# Recognition of a Variovorax protein by a helical minibinder

A phenylalanine in a loop, with a leucine beside it, marks this site on the polyhydroxyalkanoic acid system protein from Variovorax. Facing it is a three-helix minibinder of 63 residues.

Target: MPDIHIERSHQLGIEAARAIARKWVSQVEQDYGLACSYEEGQARDIGRFSRAGIDGSVEVSGDSFTLRATLAGLFSGFSGQIKERLRQKLDDLLGRPDDDEDDDDAYNDKDWR

Starting binder: QSYVEAAAELMFLLLKEEPEREVRLFERRARRGARRDGDVSEEEFEEIIRLFRRMYERYKRQQ

In silico complex, binder last:
């Protein structure tokens, strides 16, 4: 089982999702010194990233991103913080996750779950 | 680059903006995880921390 698992749905289609995933891979390579590769498929792409301490992948389709990573034991107690940083970079590139504009997010999440 | 050096570098990249209190919490949790998994020796772990601390303290002085 991976220490980090992030799924994000989208409605971008594979071409736009691929562009975002390639940017995400490039940013994590630059920021964390990861050795990265990116393989394009017909329906799905796979980006891979690794260095001592972390090894993982991002799988990309026309409607989803799935990120998985495994951590060395010395980092396992901070999987949540590492997950948050990886997620934040992806979310920044995605802007809005899917179907609604920002004005539709006026509800107060603290008052309702 | 050795595993020890690479692990210390990743630790620095993850923690460089964190205050000393959070770094100490991380070091304690990292030791527990390393002992549980057995992926590094105690000597290797202490060297990882020593290298990390050198980078972290240098970075913070430059802030």
């Amino acid at each position: 089982m991976p220490d980090i698992h992030i799924e994000r749905s989208h409605q971008l289609g594979i071409e736009a999702a691929r562009a975002i995933a390639r940017k995400w891979v490039s940013q994590v390579e630059q920021d964390y010194g990861l050795a990265c590769s990116y393989e394009e498929g017909q329906a799905r792409d796979i980006g891979r990233f690794s260095r001592a301490g972390i090894d993982g992948s991002v799988e990309v389709s026309g409607d989803s991103f799935t990120l998985r990573a495994t951590l060395a034991g010395l980092f396992s107690g901070f999987s949540g913080q590492i997950k948050e940083r990886l997620r934040q970079k992806l979310d920044d590139l995605l802007g809005r996750p899917d179907d609604d504009e920002d004005d539709d997010d006026a509800y107060n999440d603290k008052d309702w779950r | 680059q050795s595993y020890v050096e690479a692990a210390a570098e990743l630790m620095f990249l993850l923690l460089k903006e964190e205050p000393e209190r959070e770094v100490r919490l991380f070091e304690r949790r990292a030791r527990r995880g390393a002992r549980r998994d057995g992926d590094v020796s105690e000597e290797e772990f202490e060297e990882i921390i020593r290298l990390f601390r050198r980078m972290y303290e240098r970075y913070k002085r430059q802030q």

The phenylalanine is the target's F75, and its loop includes A72, G73 and L74. Nearby target helices present Y32, F78, Q81, I82 and R85, while a strand supplies R51.

All structures here, and all effects on binding, are computed rather than measured. Each trial alters the best design so far, called the reference, and is compared with it.

## Trial 1: G33H

G33H gives a predicted loss. The glycine, in binder helix 2, only grazes target G73, L74 and S76, whereas histidine packs against S76 and G77. Other contacts form too, but binder A34 and D37 lose their packing on target L74 and G73. The added bulk may shift the helix away from the loop.

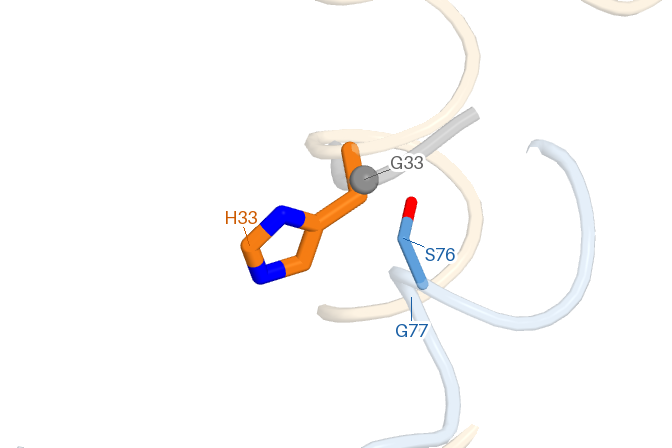
G33H near target S76 and G77, with the old binder laid onto the new pose (old side chain gray, new one orange, target residues blue). Only one of the repeated predictions is pictured each time, with dashes for its possible hydrogen bonds; the discussion ignores those that don't recur across predictions.

## Trial 2: L10D and F26L

Together, L10D and F26L cause a large predicted loss. In the reference, L10 of helix 1 lies against target R51, G53, I54 and F75, and F26 of helix 2 meets target F75 and F78. The variant cannot be placed reliably. Burying a charge and shrinking an aromatic side chain could both contribute.

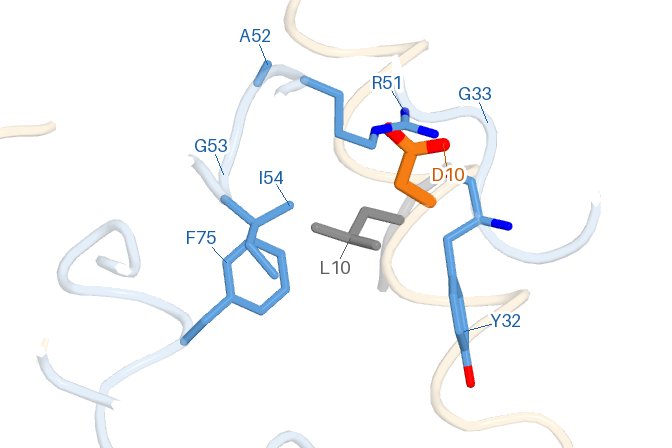
L10D laid onto the earlier pose, near target Y32, R51, I54 and F75.

## Trial 3: R29L and M55K

R29L with M55K brings a predicted gain, and both enter the reference. In helix 2, arginine brushes target G77 and Q81, and leucine only G77. Position 55, in helix 3, has no lasting target contact in either form. The contacts neither explain the gain nor assign it to one substitution.

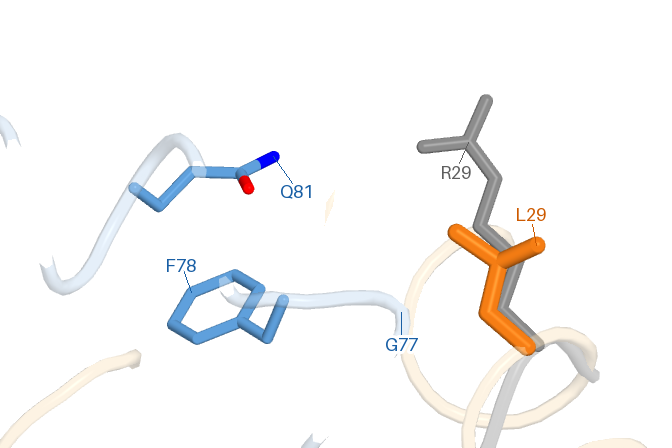
R29L beside target G77, F78 and Q81.

## Trial 4: Y3M and E9D

Pairing Y3M with E9D in helix 1 leads to a large predicted loss. Tyrosine rests on target A52, but methionine finds no steady partner. Either acid at position 9 only skims target R51. The missing ring contact is the likelier cause, though this trial alone cannot separate the two.

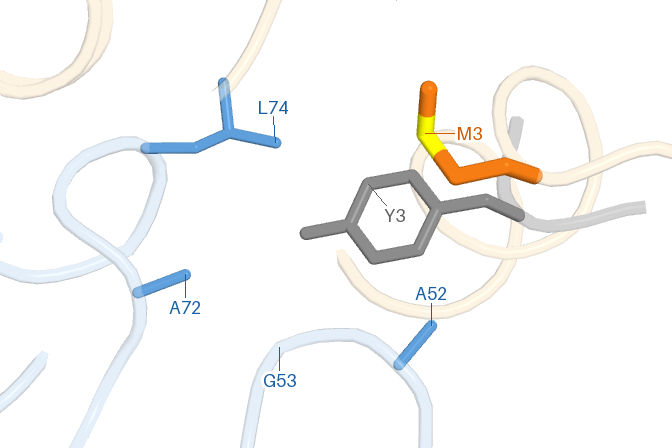
Y3M with target A52, G53, A72 and L74.

## Trial 5: L13Q and L29R

L13Q and L29R produce a predicted loss. Glutamine in helix 1 retains leucine's packing on target Y32 and adds a backbone hydrogen bond with target R85. Position 29, back to arginine, still just reaches target G77. A polar amide may suit the tyrosine ring less well, but the reversal could also be responsible.

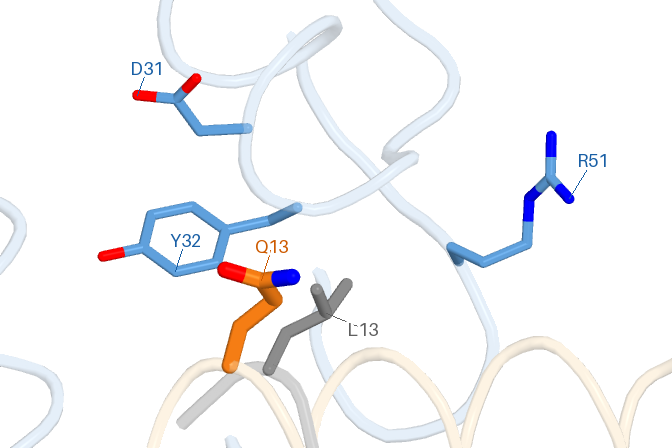
L13Q near target D31, Y32 and R51.

## Trial 6: L14Y

For L14Y, the predicted loss is large. This helix 1 leucine nestles among target Y32, F75, F78 and I82, with a backbone hydrogen bond to R85. With tyrosine, no dependable binding pose emerges. The hydrophobic pocket probably cannot accommodate a longer, rigid side chain tipped with a hydroxyl.

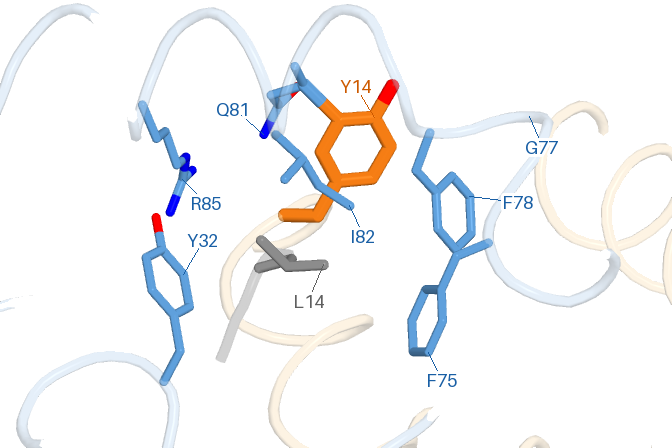
L14Y among target Y32, F75, F78, I82 and R85.

## Trial 7: E9D

E9D alone leaves predicted binding about the same and is not kept. Both acids make only glancing contact with target R51, so shortening the side chain appears to cost little. This points to Y3M as the main source of the loss in trial 4.

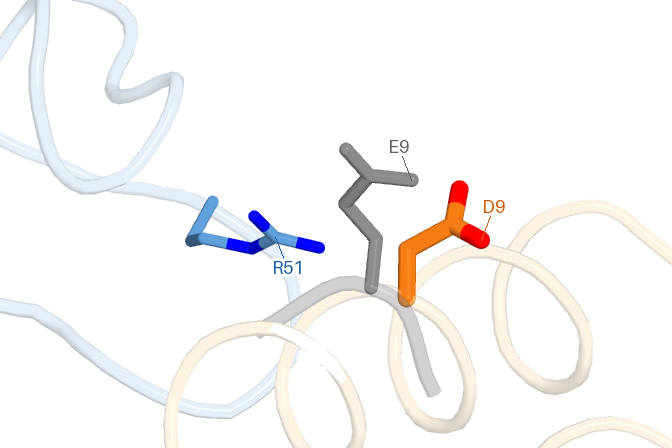
E9D beside target R51.

## Trial 8: A34F

A34F incurs a large predicted loss. Alanine in helix 2 fits against target L74, while phenylalanine merely grazes G73 and L74. Helix 2 gains contacts elsewhere, but binder M11 and L14 both lose target F75, and L14 also loses target F78. The ring seems to wedge the binder out of its seat.

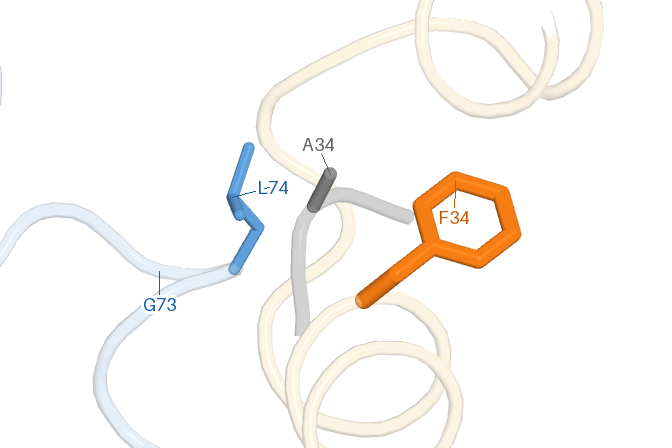
A34F next to target G73 and L74.

## Trial 9: D39K

D39K is neutral in the prediction, so the reference stands. The aspartate, in a binder loop, hydrogen-bonds to the backbone of target G73, whereas lysine makes no persistent contact. That bond may be worth little, or new packing between binder M11 and target F78 may compensate.

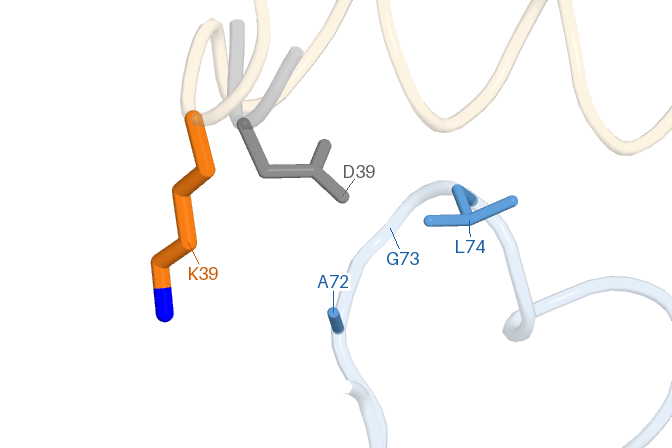
D39K near target A72, G73 and L74.

## Trial 10: A6Q

With A6Q, predicted binding hardly changes, and alanine stays. Glutamine in helix 1 preserves the backbone hydrogen bond to target R51, and it also packs on target A52 and bonds to its backbone. The cost of ordering and desolvating a flexible amide may cancel these additions.

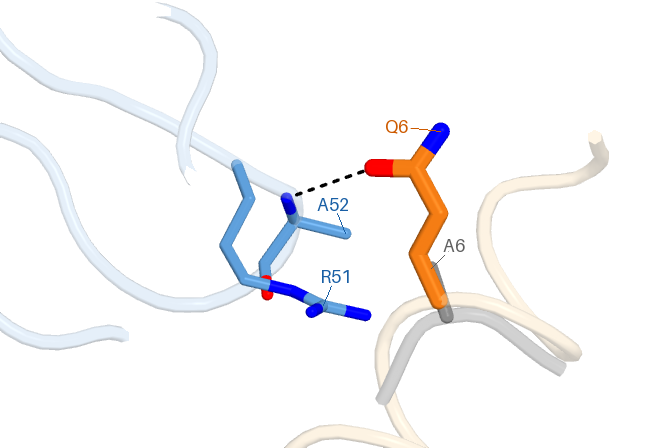
A6Q alongside target R51 and A52.

## Trial 11: F26Y

F26Y yields a predicted gain and is carried forward. Phenylalanine contacts target F75 and F78, and tyrosine only F78. However, binder M11 now also packs against F78, and binder L14 gains a backbone hydrogen bond to target Q81. The hydroxyl has no evident bonding partner, so it may act indirectly, by adjusting how helix 1 settles.

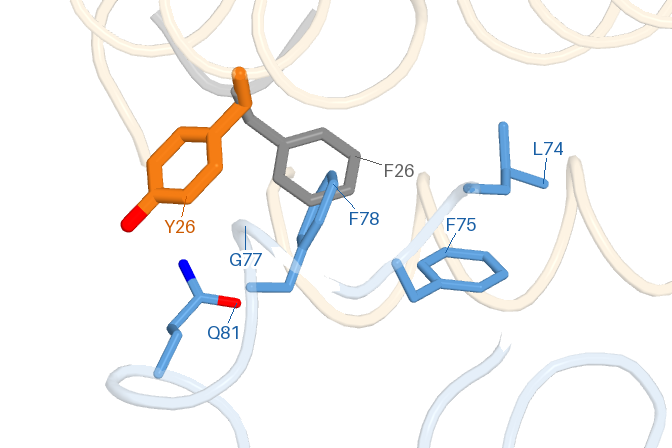
F26Y with target L74, F75, G77, F78 and Q81.

## Trial 12: A30S

A30S results in a large predicted loss. The alanine, in helix 2, sits against target L74, and the serine variant has no trustworthy pose. Serine is only slightly bigger, but its hydroxyl would probably have to shed water against a leucine side chain that offers no hydrogen bond in return.

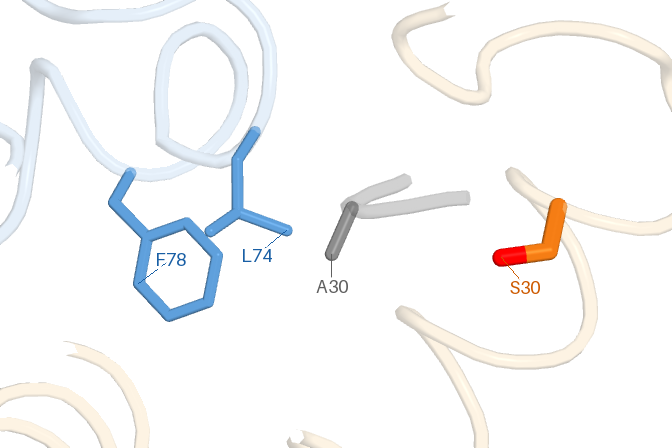
A30S laid onto the earlier pose, beside target L74 and F78.

## Trial 13: Q1E

Q1E earns a predicted gain and joins the reference. Glutamine at the binder's N-terminus has no stable target contact, whereas glutamate forms a salt bridge with target R51. The charge pair plausibly outweighs what that arginine gives up: a backbone hydrogen bond with binder A6 and packing with binder L10.

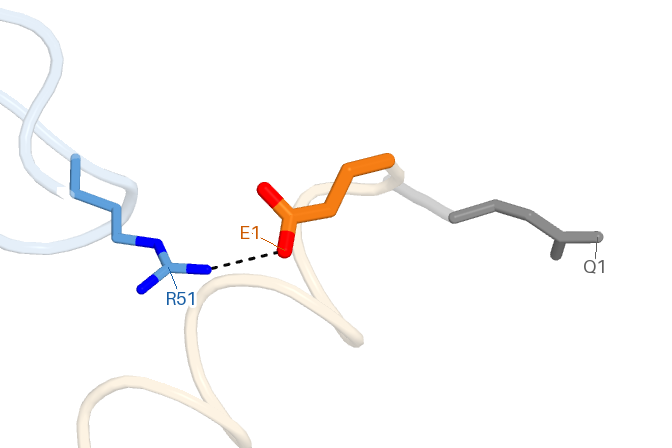
Q1E and target R51, with the old binder laid onto the new pose.

## Trial 14: R61A

R61A makes no appreciable difference to predicted binding and is not adopted. Neither residue at this helix 3 position engages the target, which fits the outcome.

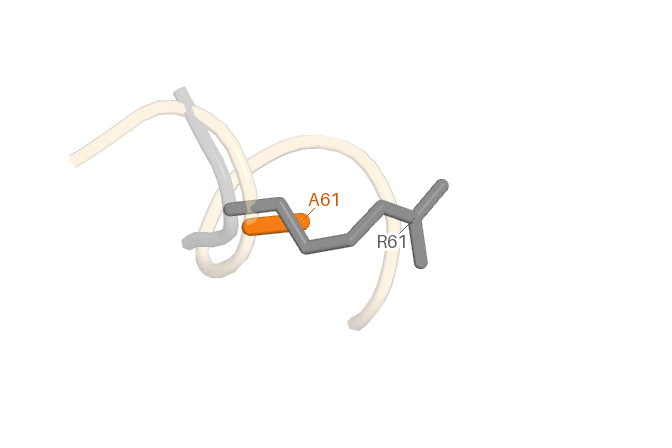
R61A, with no target residue close enough to draw.

## Trial 15: E1F and L10S

Combining E1F and L10S gives a large predicted loss. Phenylalanine forfeits the terminal salt bridge to target R51 and finds no replacement. Serine keeps leucine's contact with target F75 and hydrogen-bonds to R51, but gives up target Y32. Binder M11 and L14 also lose some packing. Lost charge pairing and thinner hydrophobic cover may both matter.

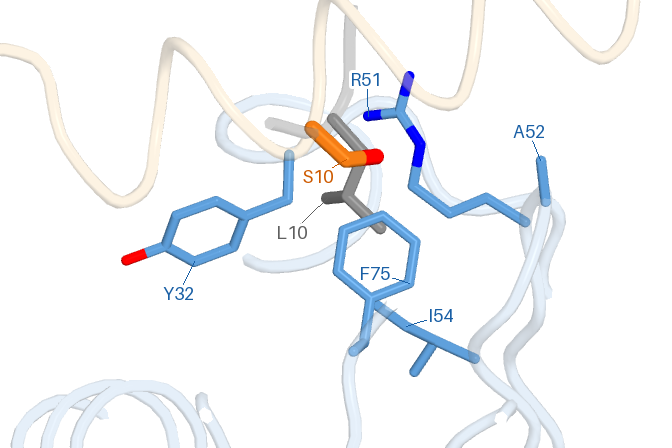
L10S among target Y32, R51, A52, I54 and F75.

## Trial 16: A30S

A30S, now in a reference carrying E1, again shows a large predicted loss. Alanine still rests on target L74, and with serine the complex cannot be modelled confidently. The added salt bridge apparently cannot offset a polar group at this nonpolar contact.

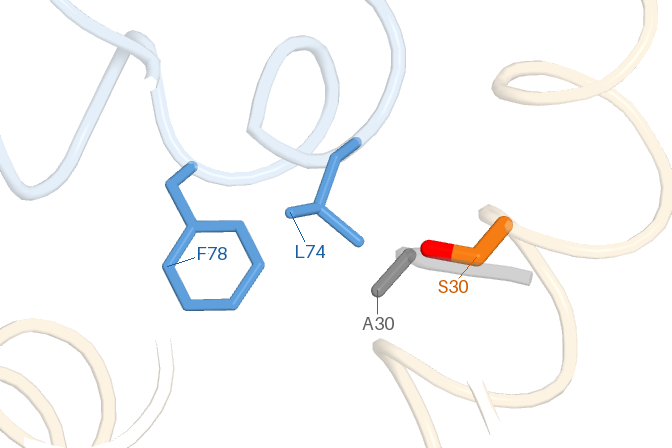
A30S superimposed on the earlier pose, with target L74 and F78.

## Trial 17: D39L

After D39L, predicted binding holds level, and the reference is retained. Aspartate here packs on target G73 and bonds to the backbone of L74, while leucine only brushes target A72. As with lysine, the result suggests that these loop contacts are dispensable.

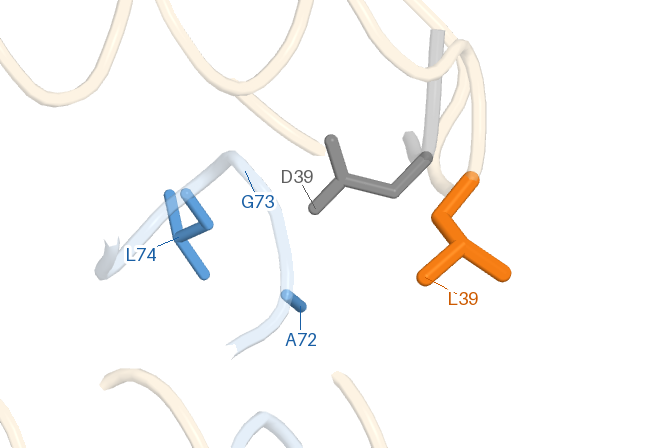
D39L near target A72, G73 and L74.

## Trial 18: L14I

L14I registers a predicted loss. Isoleucine keeps contact with target F75, F78 and I82 and the backbone bond to R85, but loses packing on Y32 and R85 and the backbone bond to Q81. New contacts elsewhere do not make up the difference. Branching closer to the backbone probably fills this pocket less well.

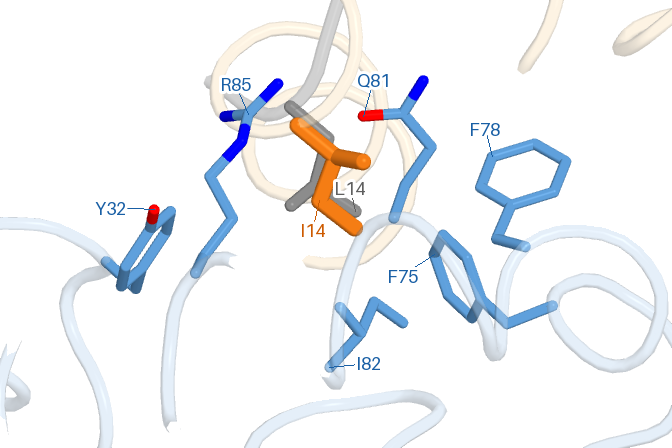
L14I among target Y32, F75, F78, Q81, I82 and R85.

## The resulting design: Q1E, F26Y, R29L and M55K

The best design is the reference established in trial 13. Its four substitutions give a large predicted gain over the start, with a confidently modelled interface.

Final binder: ESYVEAAAELMFLLLKEEPEREVRLYERLARRGARRDGDVSEEEFEEIIRLFRRKYERYKRQQ

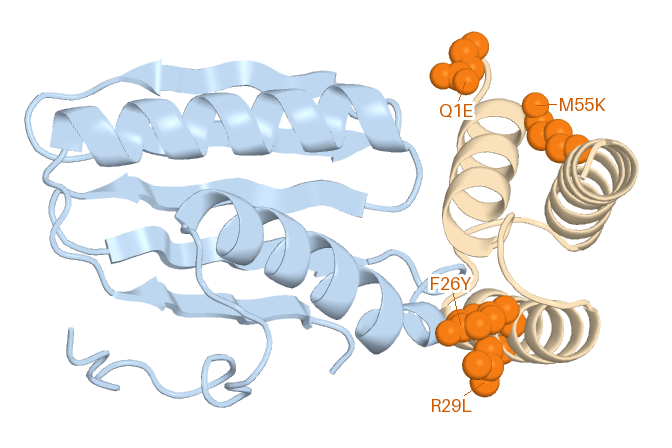
The final complex, with the target pale blue, the binder pale orange and side chains that differ from the start as orange spheres.

## What this target wants from a binder

The predictions favor a hydrophobic face on helix 1, where binder L10, M11, L13 and L14 cover target Y32, F75, F78 and I82. At position 14, leucine is preferred to both isoleucine and tyrosine. On helix 2, they favor tyrosine at 26 against target F78, and small, nonpolar alanines at 30 and 34 against target L74.

At the rim, they favor glutamate at binder position 1 for target R51, and probably tyrosine at 3 for target A52. Binder L29 and K55 are supported only as a pair, while positions 6, 9, 39 and 61 tolerate the substitutions tried.

The predictions argue against bulk at binder positions 33 and 34 and a hydroxyl at 30. Polar replacements at 10 and 13 also look best avoided, although that evidence comes only from paired substitutions.